A minibinder against an archaeal AsnC/Lrp ligand-binding domain protein

The surface this binder covers has three parts: a helix near the target's N-terminus, a largely hydrophobic patch on a later helical stretch, and a strand whose backbone is open to hydrogen bonding. The target is a transcription regulator AsnC/Lrp ligand binding domain-containing protein from Euryarchaeota, and the binder is a helical miniprotein of 77 residues.

Target sequence: MEKDEDYERMLSNYYGEDQVMALIMLKIDTKEAEAIAHTVSQFEKVEDLFMVTGDVDIILKARFDNYKNLKSFVLDSLAPVKGIKETKTMMVVTAFKEGNQLLVPSEAKS

Starting binder: DENLSDFEIRLLFHRVLNGVFNDYVSDRLPGFDEAAFLRDSDRLLRIYERRPERFRPFGEGPMRELVEYLREYRRRQ

Predicted starting complex, target first:
Amino acid sequence: MEKDEDYERMLSNYYGEDQVMALIMLKIDTKEAEAIAHTVSQFEKVEDLFMVTGDVDIILKARFDNYKNLKSFVLDSLAPVKGIKETKTMMVVTAFKEGNQLLVPSEAKS
Amino acid sequence: DENLSDFEIRLLFHRVLNGVFNDYVSDRLPGFDEAAFLRDSDRLLRIYERRPERFRPFGEGPMRELVEYLREYRRRQ
Repeated sequence: MEKDEDYERMLSNYYGEDQVMALIMLKIDTKEAEAIAHTVSQFEKVEDLFMVTGDVDIILKARFDNYKNLKSFVLDSLAPVKGIKETKTMMVVTAFKEGNQLLVPSEAKS
Repeated sequence: DENLSDFEIRLLFHRVLNGVFNDYVSDRLPGFDEAAFLRDSDRLLRIYERRPERFRPFGEGPMRELVEYLREYRRRQ
């Protein structure tokens, strides 16, 4: 099936040169929730990780030099963690504020 | 729809690309929201067909490839 090559080319065209920040949502085996959270927190690329209420169990923030590193993290680091049932990646389009710092200039005057 | 700001066009473009990524990884980890992907891709295709210049910042070649991919995806539905 040609699906992998088409995906790779298309995604590389748009993400492959730029740093990628992503929020990744996880559904997990809640019987093992604390252990899973500790395991995933140890990955160097994970900057923040929160156990949350709602339709998902964990939201984490991670940063990568490029799309390939994001892909490898999801497929090679997250997928093998026992107890992760689902993942949904949301790539950050624009970070307006992070770590209590405004990152995008506004037209507002001081 | 056609009254989207340039920022909203950029957001729509990235939501569609993000859907492509989640579809791509879904073979190993489920979590792909196909209904949302179809909705976003339909909107992108409608705008591109009438106003392709709105997507010029993303590259004419890459946009043509994305549009062809999305059209093929829909044919398989």

The binder's first helix reaches all three parts, the loop after it meets the strand, and its fourth helix lies against the target's N-terminal helix. Nothing here is measured in a lab: the structures and the effect of every change are computed predictions. Each variant is made from, and compared with, the best design so far, which we will call the working design.

1. Phe21Asn changes a first-helix residue whose ring sits in a pocket formed by the target's Leu11, Tyr67, Leu70, Lys71, Thr89 and Met91. The change is predicted to impair binding severely and is dropped. No reliable bound arrangement emerges, so there are no new contacts to read, but a small polar amide is probably a poor filling for this largely hydrophobic pocket.

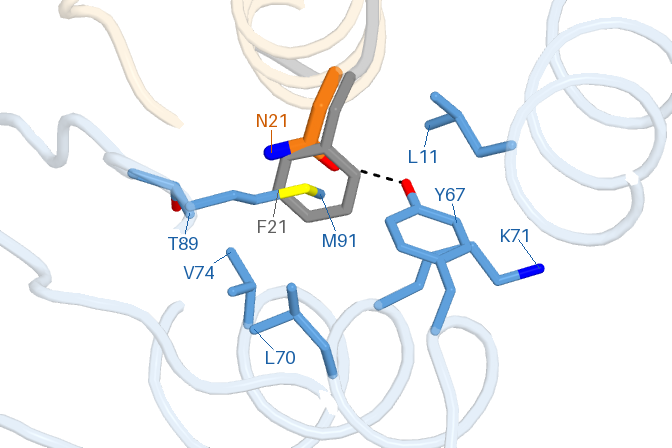
Phe21Asn, with the old side chain gray, the new one orange, and target residues including Leu11, Tyr67 and Met91 blue. Each close-up shows one of several predicted models, with close polar atoms joined by dashes; the text follows the consensus of the predictions, so the two can differ.

2. One turn along the helix, Val25Tyr replaces a valine that rests on the target's Val74 and Leu75. The predicted effect is negative, so valine stays. This variant cannot be placed on the target with confidence either; the tyrosine ring may simply be too large for the space.

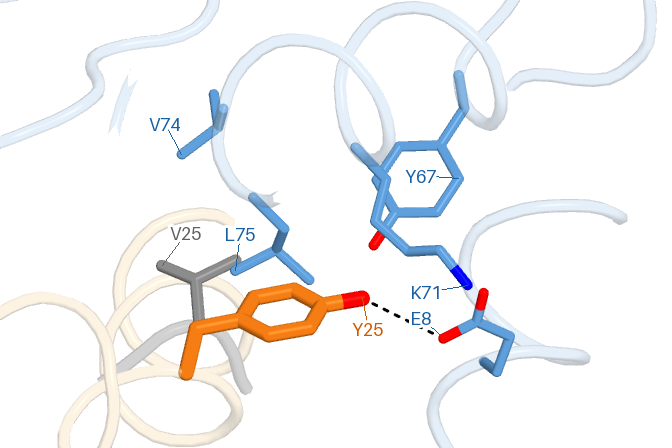
Val25Tyr beside target residues Lys71, Val74 and Leu75.

3. Val20Ile adds a carbon to a first-helix side chain lying against the target's Tyr7 and Leu11. The modelled interface improves, and Ile20 enters the working design. The isoleucine only grazes Tyr7, so its own contacts do not explain the gain. Elsewhere, binder His14, Asn18 and Pro62 pick up target Tyr15, Met90 and Asn13 respectively, which suggests a small shift in how the binder sits.

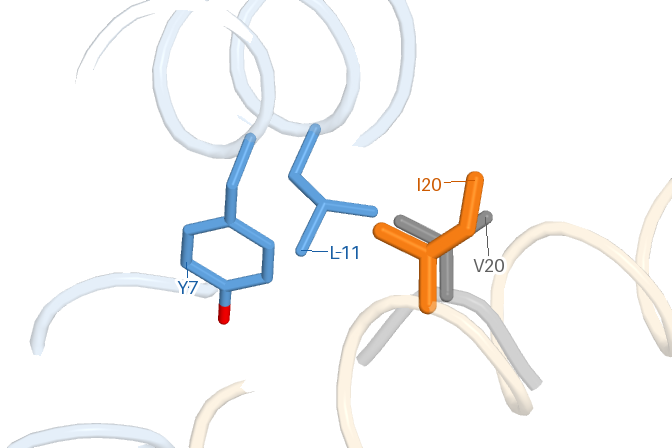
Val20Ile with the target's Tyr7 and Leu11.

4. Phe21Asn is now made with Ile20 beside it. Here the phenylalanine touches target Leu11, Leu70, Lys71, Val74, Thr89 and Met91. The change is predicted to weaken binding greatly and is not kept. Once more the complex is too uncertain to interpret, and the likeliest cause is again the loss of a ring that fills the pocket.

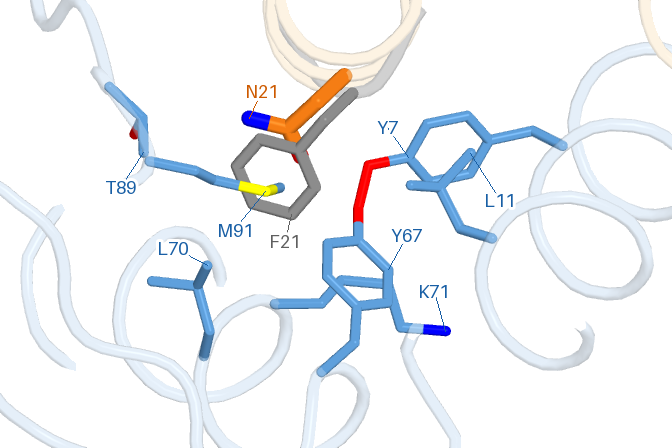
Phe21Asn among target residues Leu11, Tyr67, Leu70, Thr89 and Met91.

5. Phe21His and Pro62Tyr come together, the first in that same pocket and the second at a fourth-helix proline that touches target Asn13 and Tyr14. The pair is predicted to improve binding, and both are carried forward. His21 keeps much of the pocket packing and adds hydrogen bonds to target Tyr67 and Thr89. Tyr62 spreads over target Met10, Asn13 and Tyr14 and hydrogen bonds to the Met10 backbone, although binder Met63 loses its backbone bond to Tyr14. Either new ring could account for the gain, since each combines packing with a polar contact.

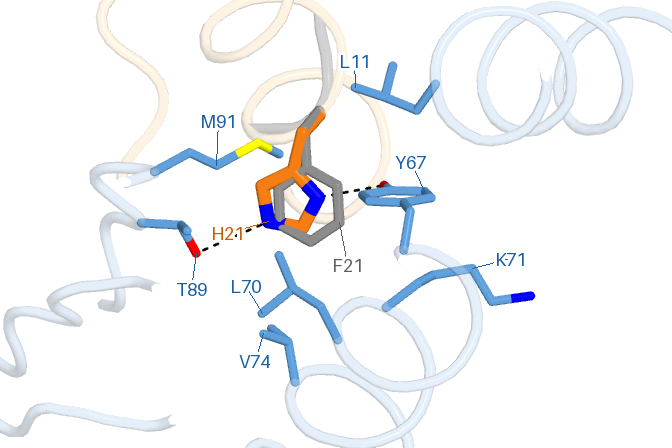
Phe21His surrounded by the target's Leu11, Tyr67, Leu70, Thr89 and Met91.

6. Tyr69Phe removes the hydroxyl from a fourth-helix ring that lies on target Asp6, Tyr7 and Met10. The predicted effect is positive, and the working design takes Phe69. The ring keeps the same partners, while binder Leu11 reaches target Val93 and binder Tyr24 reaches target Tyr67. The hydroxyl has no hydrogen bond to the target just before this change, so removing it may spare the cost of partly burying an unpaired polar group.

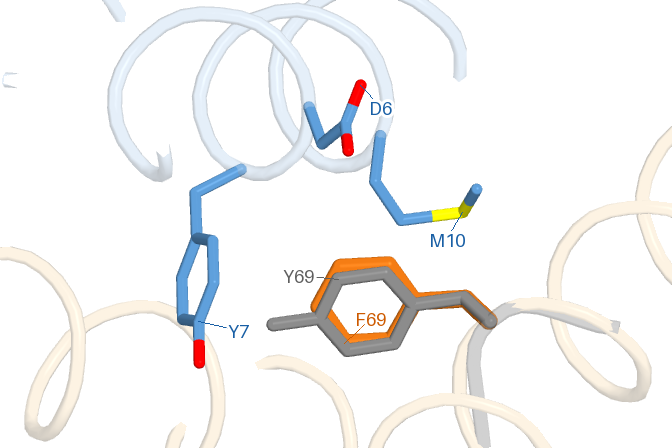
Tyr69Phe against target Asp6, Tyr7 and Met10.

7. Leu17Val and Tyr24Lys both fall in the first helix. The leucine leans on target Tyr14 and Tyr15, and the tyrosine touches target Asp4, Tyr7, Glu8, Tyr67 and Lys71, with a hydrogen bond to Glu8. The modelled interface deteriorates sharply, and neither change is kept. Val17 holds only Tyr15, while Lys24 forms a salt bridge with Asp4 and otherwise retains only Tyr7. The new charge pair apparently cannot repay the lost packing, though each position's share of the damage is unknown.

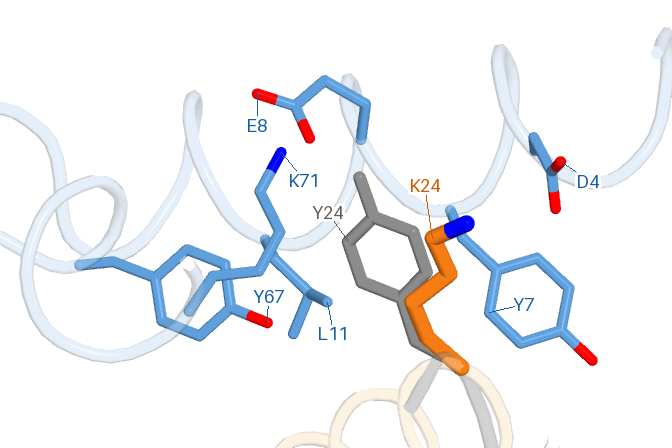
Tyr24Lys with target residues Asp4, Tyr7, Glu8, Tyr67 and Lys71.

8. Ile20Tyr puts an aromatic ring where the isoleucine, in the current working design, contacts target Tyr7 and Leu11. This is predicted to weaken binding, so Ile20 remains. Tyr20 keeps both partners, reaches target Met10 and hydrogen bonds to the backbone of target Asp6. Binder Phe69, however, loses those same two residues, and binder Phe58 comes off target Tyr14. The larger side chain seems to compete for surface the binder already covers.

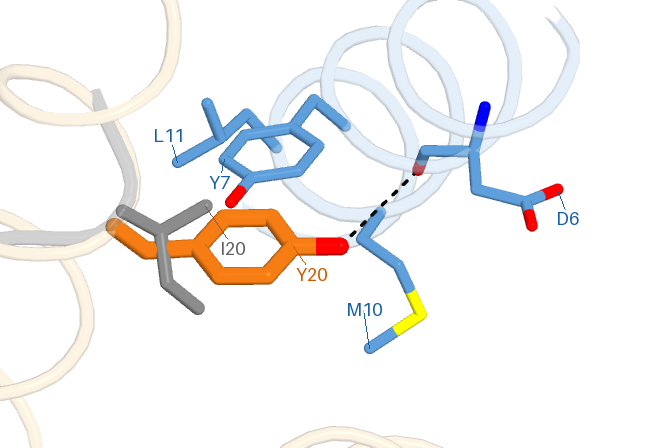
Ile20Tyr next to the target's Asp6, Tyr7, Met10 and Leu11.

9. Tyr62Ile and Phe69His change two rings of the fourth helix. Tyr62 covers target Met10, Asn13 and Tyr14, and Phe69 covers target Asp6, Tyr7 and Met10. Together they are predicted to impair binding, and the working design stands. Ile62 touches only Tyr14 and cannot make the tyrosine's hydrogen bond to the Met10 backbone, while His69 lets go of Asp6. Thinner coverage of the target's N-terminal helix is a plausible cause, but the two effects cannot be separated.

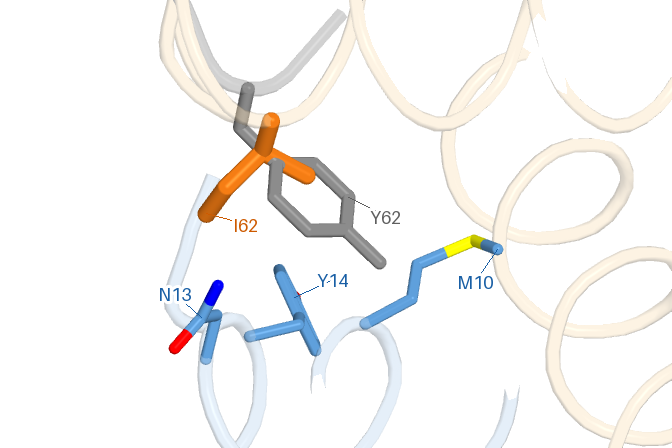
Tyr62Ile alongside target Met10, Asn13 and Tyr14.

10. Asn18Asp is paired with Tyr24Gln in the first helix. The asparagine hydrogen bonds to the target backbone at Thr89 and Met91, and the tyrosine spans from target Asp4, Tyr7 and Glu8 to Tyr67 and Lys71. This variant is predicted to strengthen binding and becomes the working design. Asp18 keeps the Met91 bond and rests against target Met90. Gln24 stays in contact with Tyr7, Glu8 and Lys71, and hydrogen bonds to Tyr67, Lys71 and the Glu8 backbone. An amide that both donates and accepts may suit this polar junction between helices, although Asp18 could also contribute.

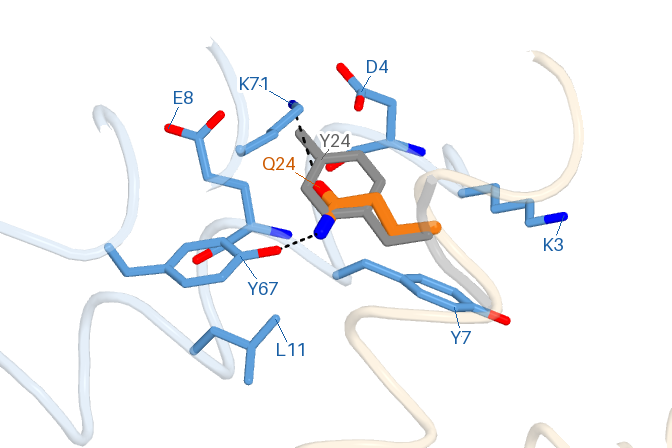
Tyr24Gln amid the target's Tyr7, Glu8, Tyr67 and Lys71.

11. Glu65Ala trims a fourth-helix glutamate that lies against target Met10. Predicted binding is essentially unchanged, and the glutamate is retained. Alanine makes only glancing contact with Met10, which suggests that neither the charge nor this bit of packing counts for much.

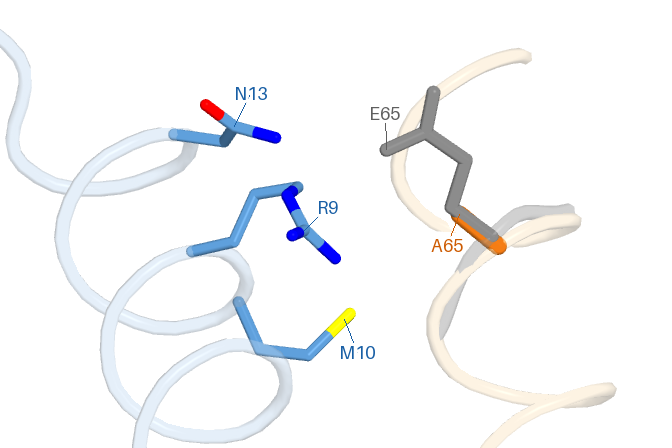
Glu65Ala near target residues Arg9, Met10 and Asn13.

12. Gly31Asp and Tyr62Asp introduce two carboxylates. The glycine, in the binder's loop, just brushes target Glu86, Thr87 and Lys88, whereas the tyrosine lies across target Met10, Asn13 and Tyr14. The predicted effect is strongly negative, and both changes are discarded. Asp31 sits against the like-charged Glu86, and Asp62 loses Met10 and scarcely reaches Asn13 or Tyr14. Repulsion at one site, lost packing and hydrogen bonding at the other, or both could be responsible.

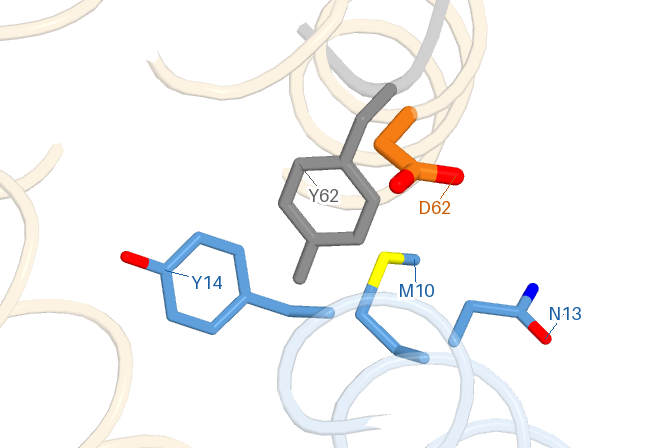
Tyr62Asp with the target's Met10, Asn13 and Tyr14.

13. Phe69Ile exchanges the ring on target Asp6, Tyr7 and Met10 for a branched aliphatic side chain. The modelled interface holds about level, so Phe69 stays. Ile69 keeps Tyr7 and Met10; binder Glu65 gains a salt bridge with target Arg9, while some packing elsewhere on that target helix is lost. Hydrophobic bulk appears to matter more here than aromaticity.

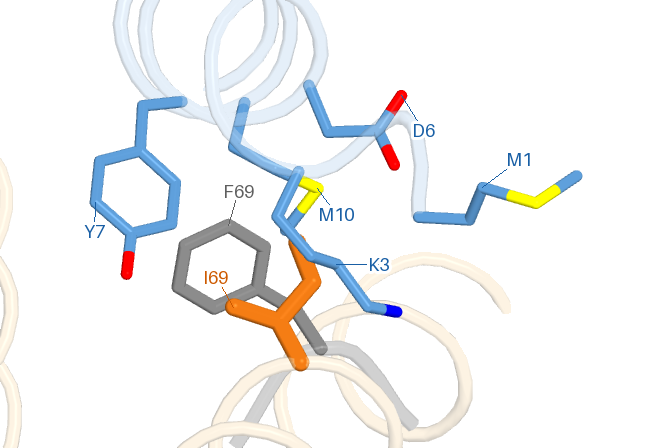
Phe69Ile beside target residues including Asp6, Tyr7 and Met10.

14. Glu65Asp shortens the side chain that touches target Met10 while keeping its charge. The predicted effect is neutral, and the working design is left as it is. Like alanine, aspartate hardly reaches Met10, supporting the view that this position is peripheral.

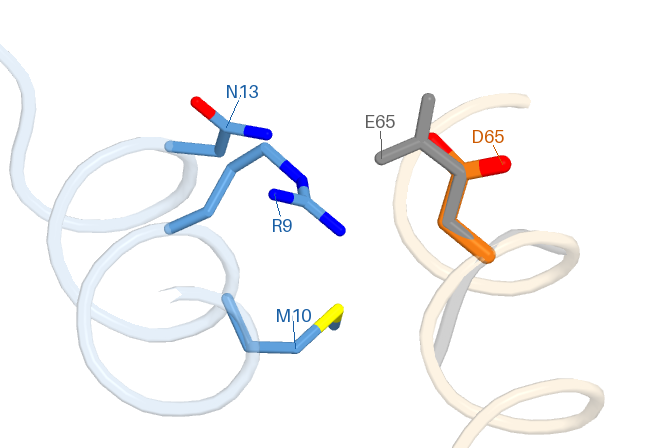
Glu65Asp near the target's Arg9, Met10 and Asn13.

15. Gln24Leu comes with Pro30Phe. The glutamine hydrogen bonds to target Glu8, Tyr67 and Lys71, and the proline, in the binder's loop, makes a backbone-to-backbone hydrogen bond with target Thr87. The modelled interface deteriorates badly, and neither is adopted. Leu24 still fits against target Asp4, Tyr7, Glu8 and Lys71 but makes no hydrogen bonds. Phe30 touches target Met25, Lys27, Val56 and Glu86 through Lys88, yet the backbone bond is gone. The added packing probably fails to make up for the polar contacts lost at one or both sites.

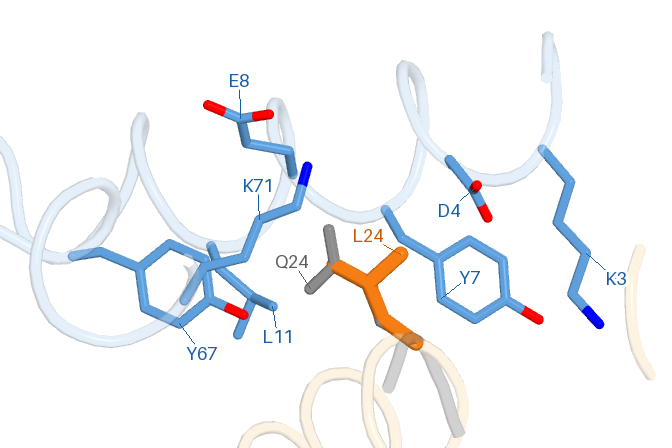
Gln24Leu among target Asp4, Tyr7, Glu8, Tyr67 and Lys71.

16. Leu66Ala and Arg76Pro both lie in the fourth helix, where the leucine contacts target Met10 and the arginine has no consistent partner on the target. The combination is predicted to impair binding and is set aside. Ala66 still touches Met10 and Pro76 gains no partner, so local contacts explain little. Binder Asp23 does lose its hydrogen bond to target Tyr7; the smaller side chain, or a proline fraying the helix end, may disturb the binder's seating.

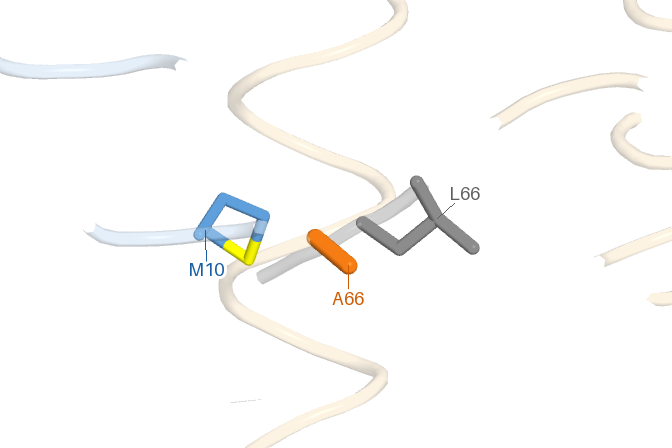
Leu66Ala with target Met10.

The best design overall is variant 10, which carries Asn18Asp, Val20Ile, Phe21His, Tyr24Gln, Pro62Tyr and Tyr69Phe. Together these are predicted to improve binding greatly over the start, and the interface is modelled with confidence.

Final binder: DENLSDFEIRLLFHRVLDGIHNDQVSDRLPGFDEAAFLRDSDRLLRIYERRPERFRPFGEGYMRELVEFLREYRRRQ

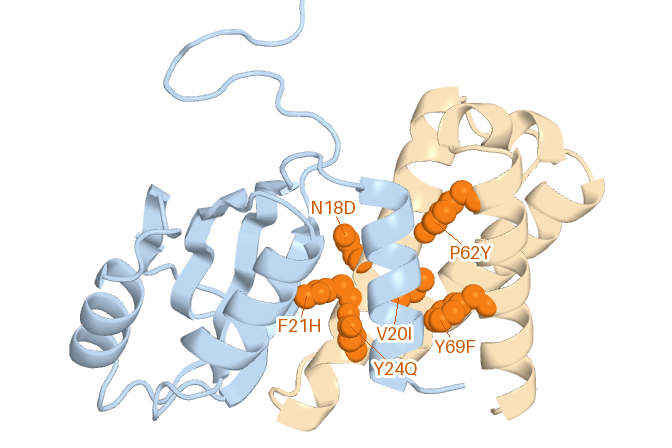
The final complex, with the target pale blue, the binder pale orange, and side chains that differ from the start as orange spheres.

Against this target, the predictions favor a first helix anchored by a ring at binder position 21. Phenylalanine serves, as does histidine with its hydrogen bonds to target Tyr67 and Thr89, while asparagine fares very poorly. Nearby they favor moderate aliphatic side chains, isoleucine at 20 and valine at 25, over tyrosine at either place. Glutamine at 24, linking the target's helices, and aspartate at 18, bonded to the strand backbone, are favored as a pair. The best model also keeps binder Leu17 on target Tyr14 and Tyr15, and the backbone bond from binder Pro30 to target Thr87.

On the binder's fourth helix, the predictions favor covering target Tyr7, Met10 and Tyr14, with a nonpolar phenylalanine or isoleucine at 69 and probably tyrosine at 62, though that position is never changed alone. Position 65 tolerates shorter side chains. On the weaker evidence of paired changes, the predictions argue against shrinking binder residues 17, 62 or 66, placing lysine or leucine at 24 or histidine at 69, setting an acid beside target Glu86, giving up the loop's backbone bond, or putting proline near the end of the last helix.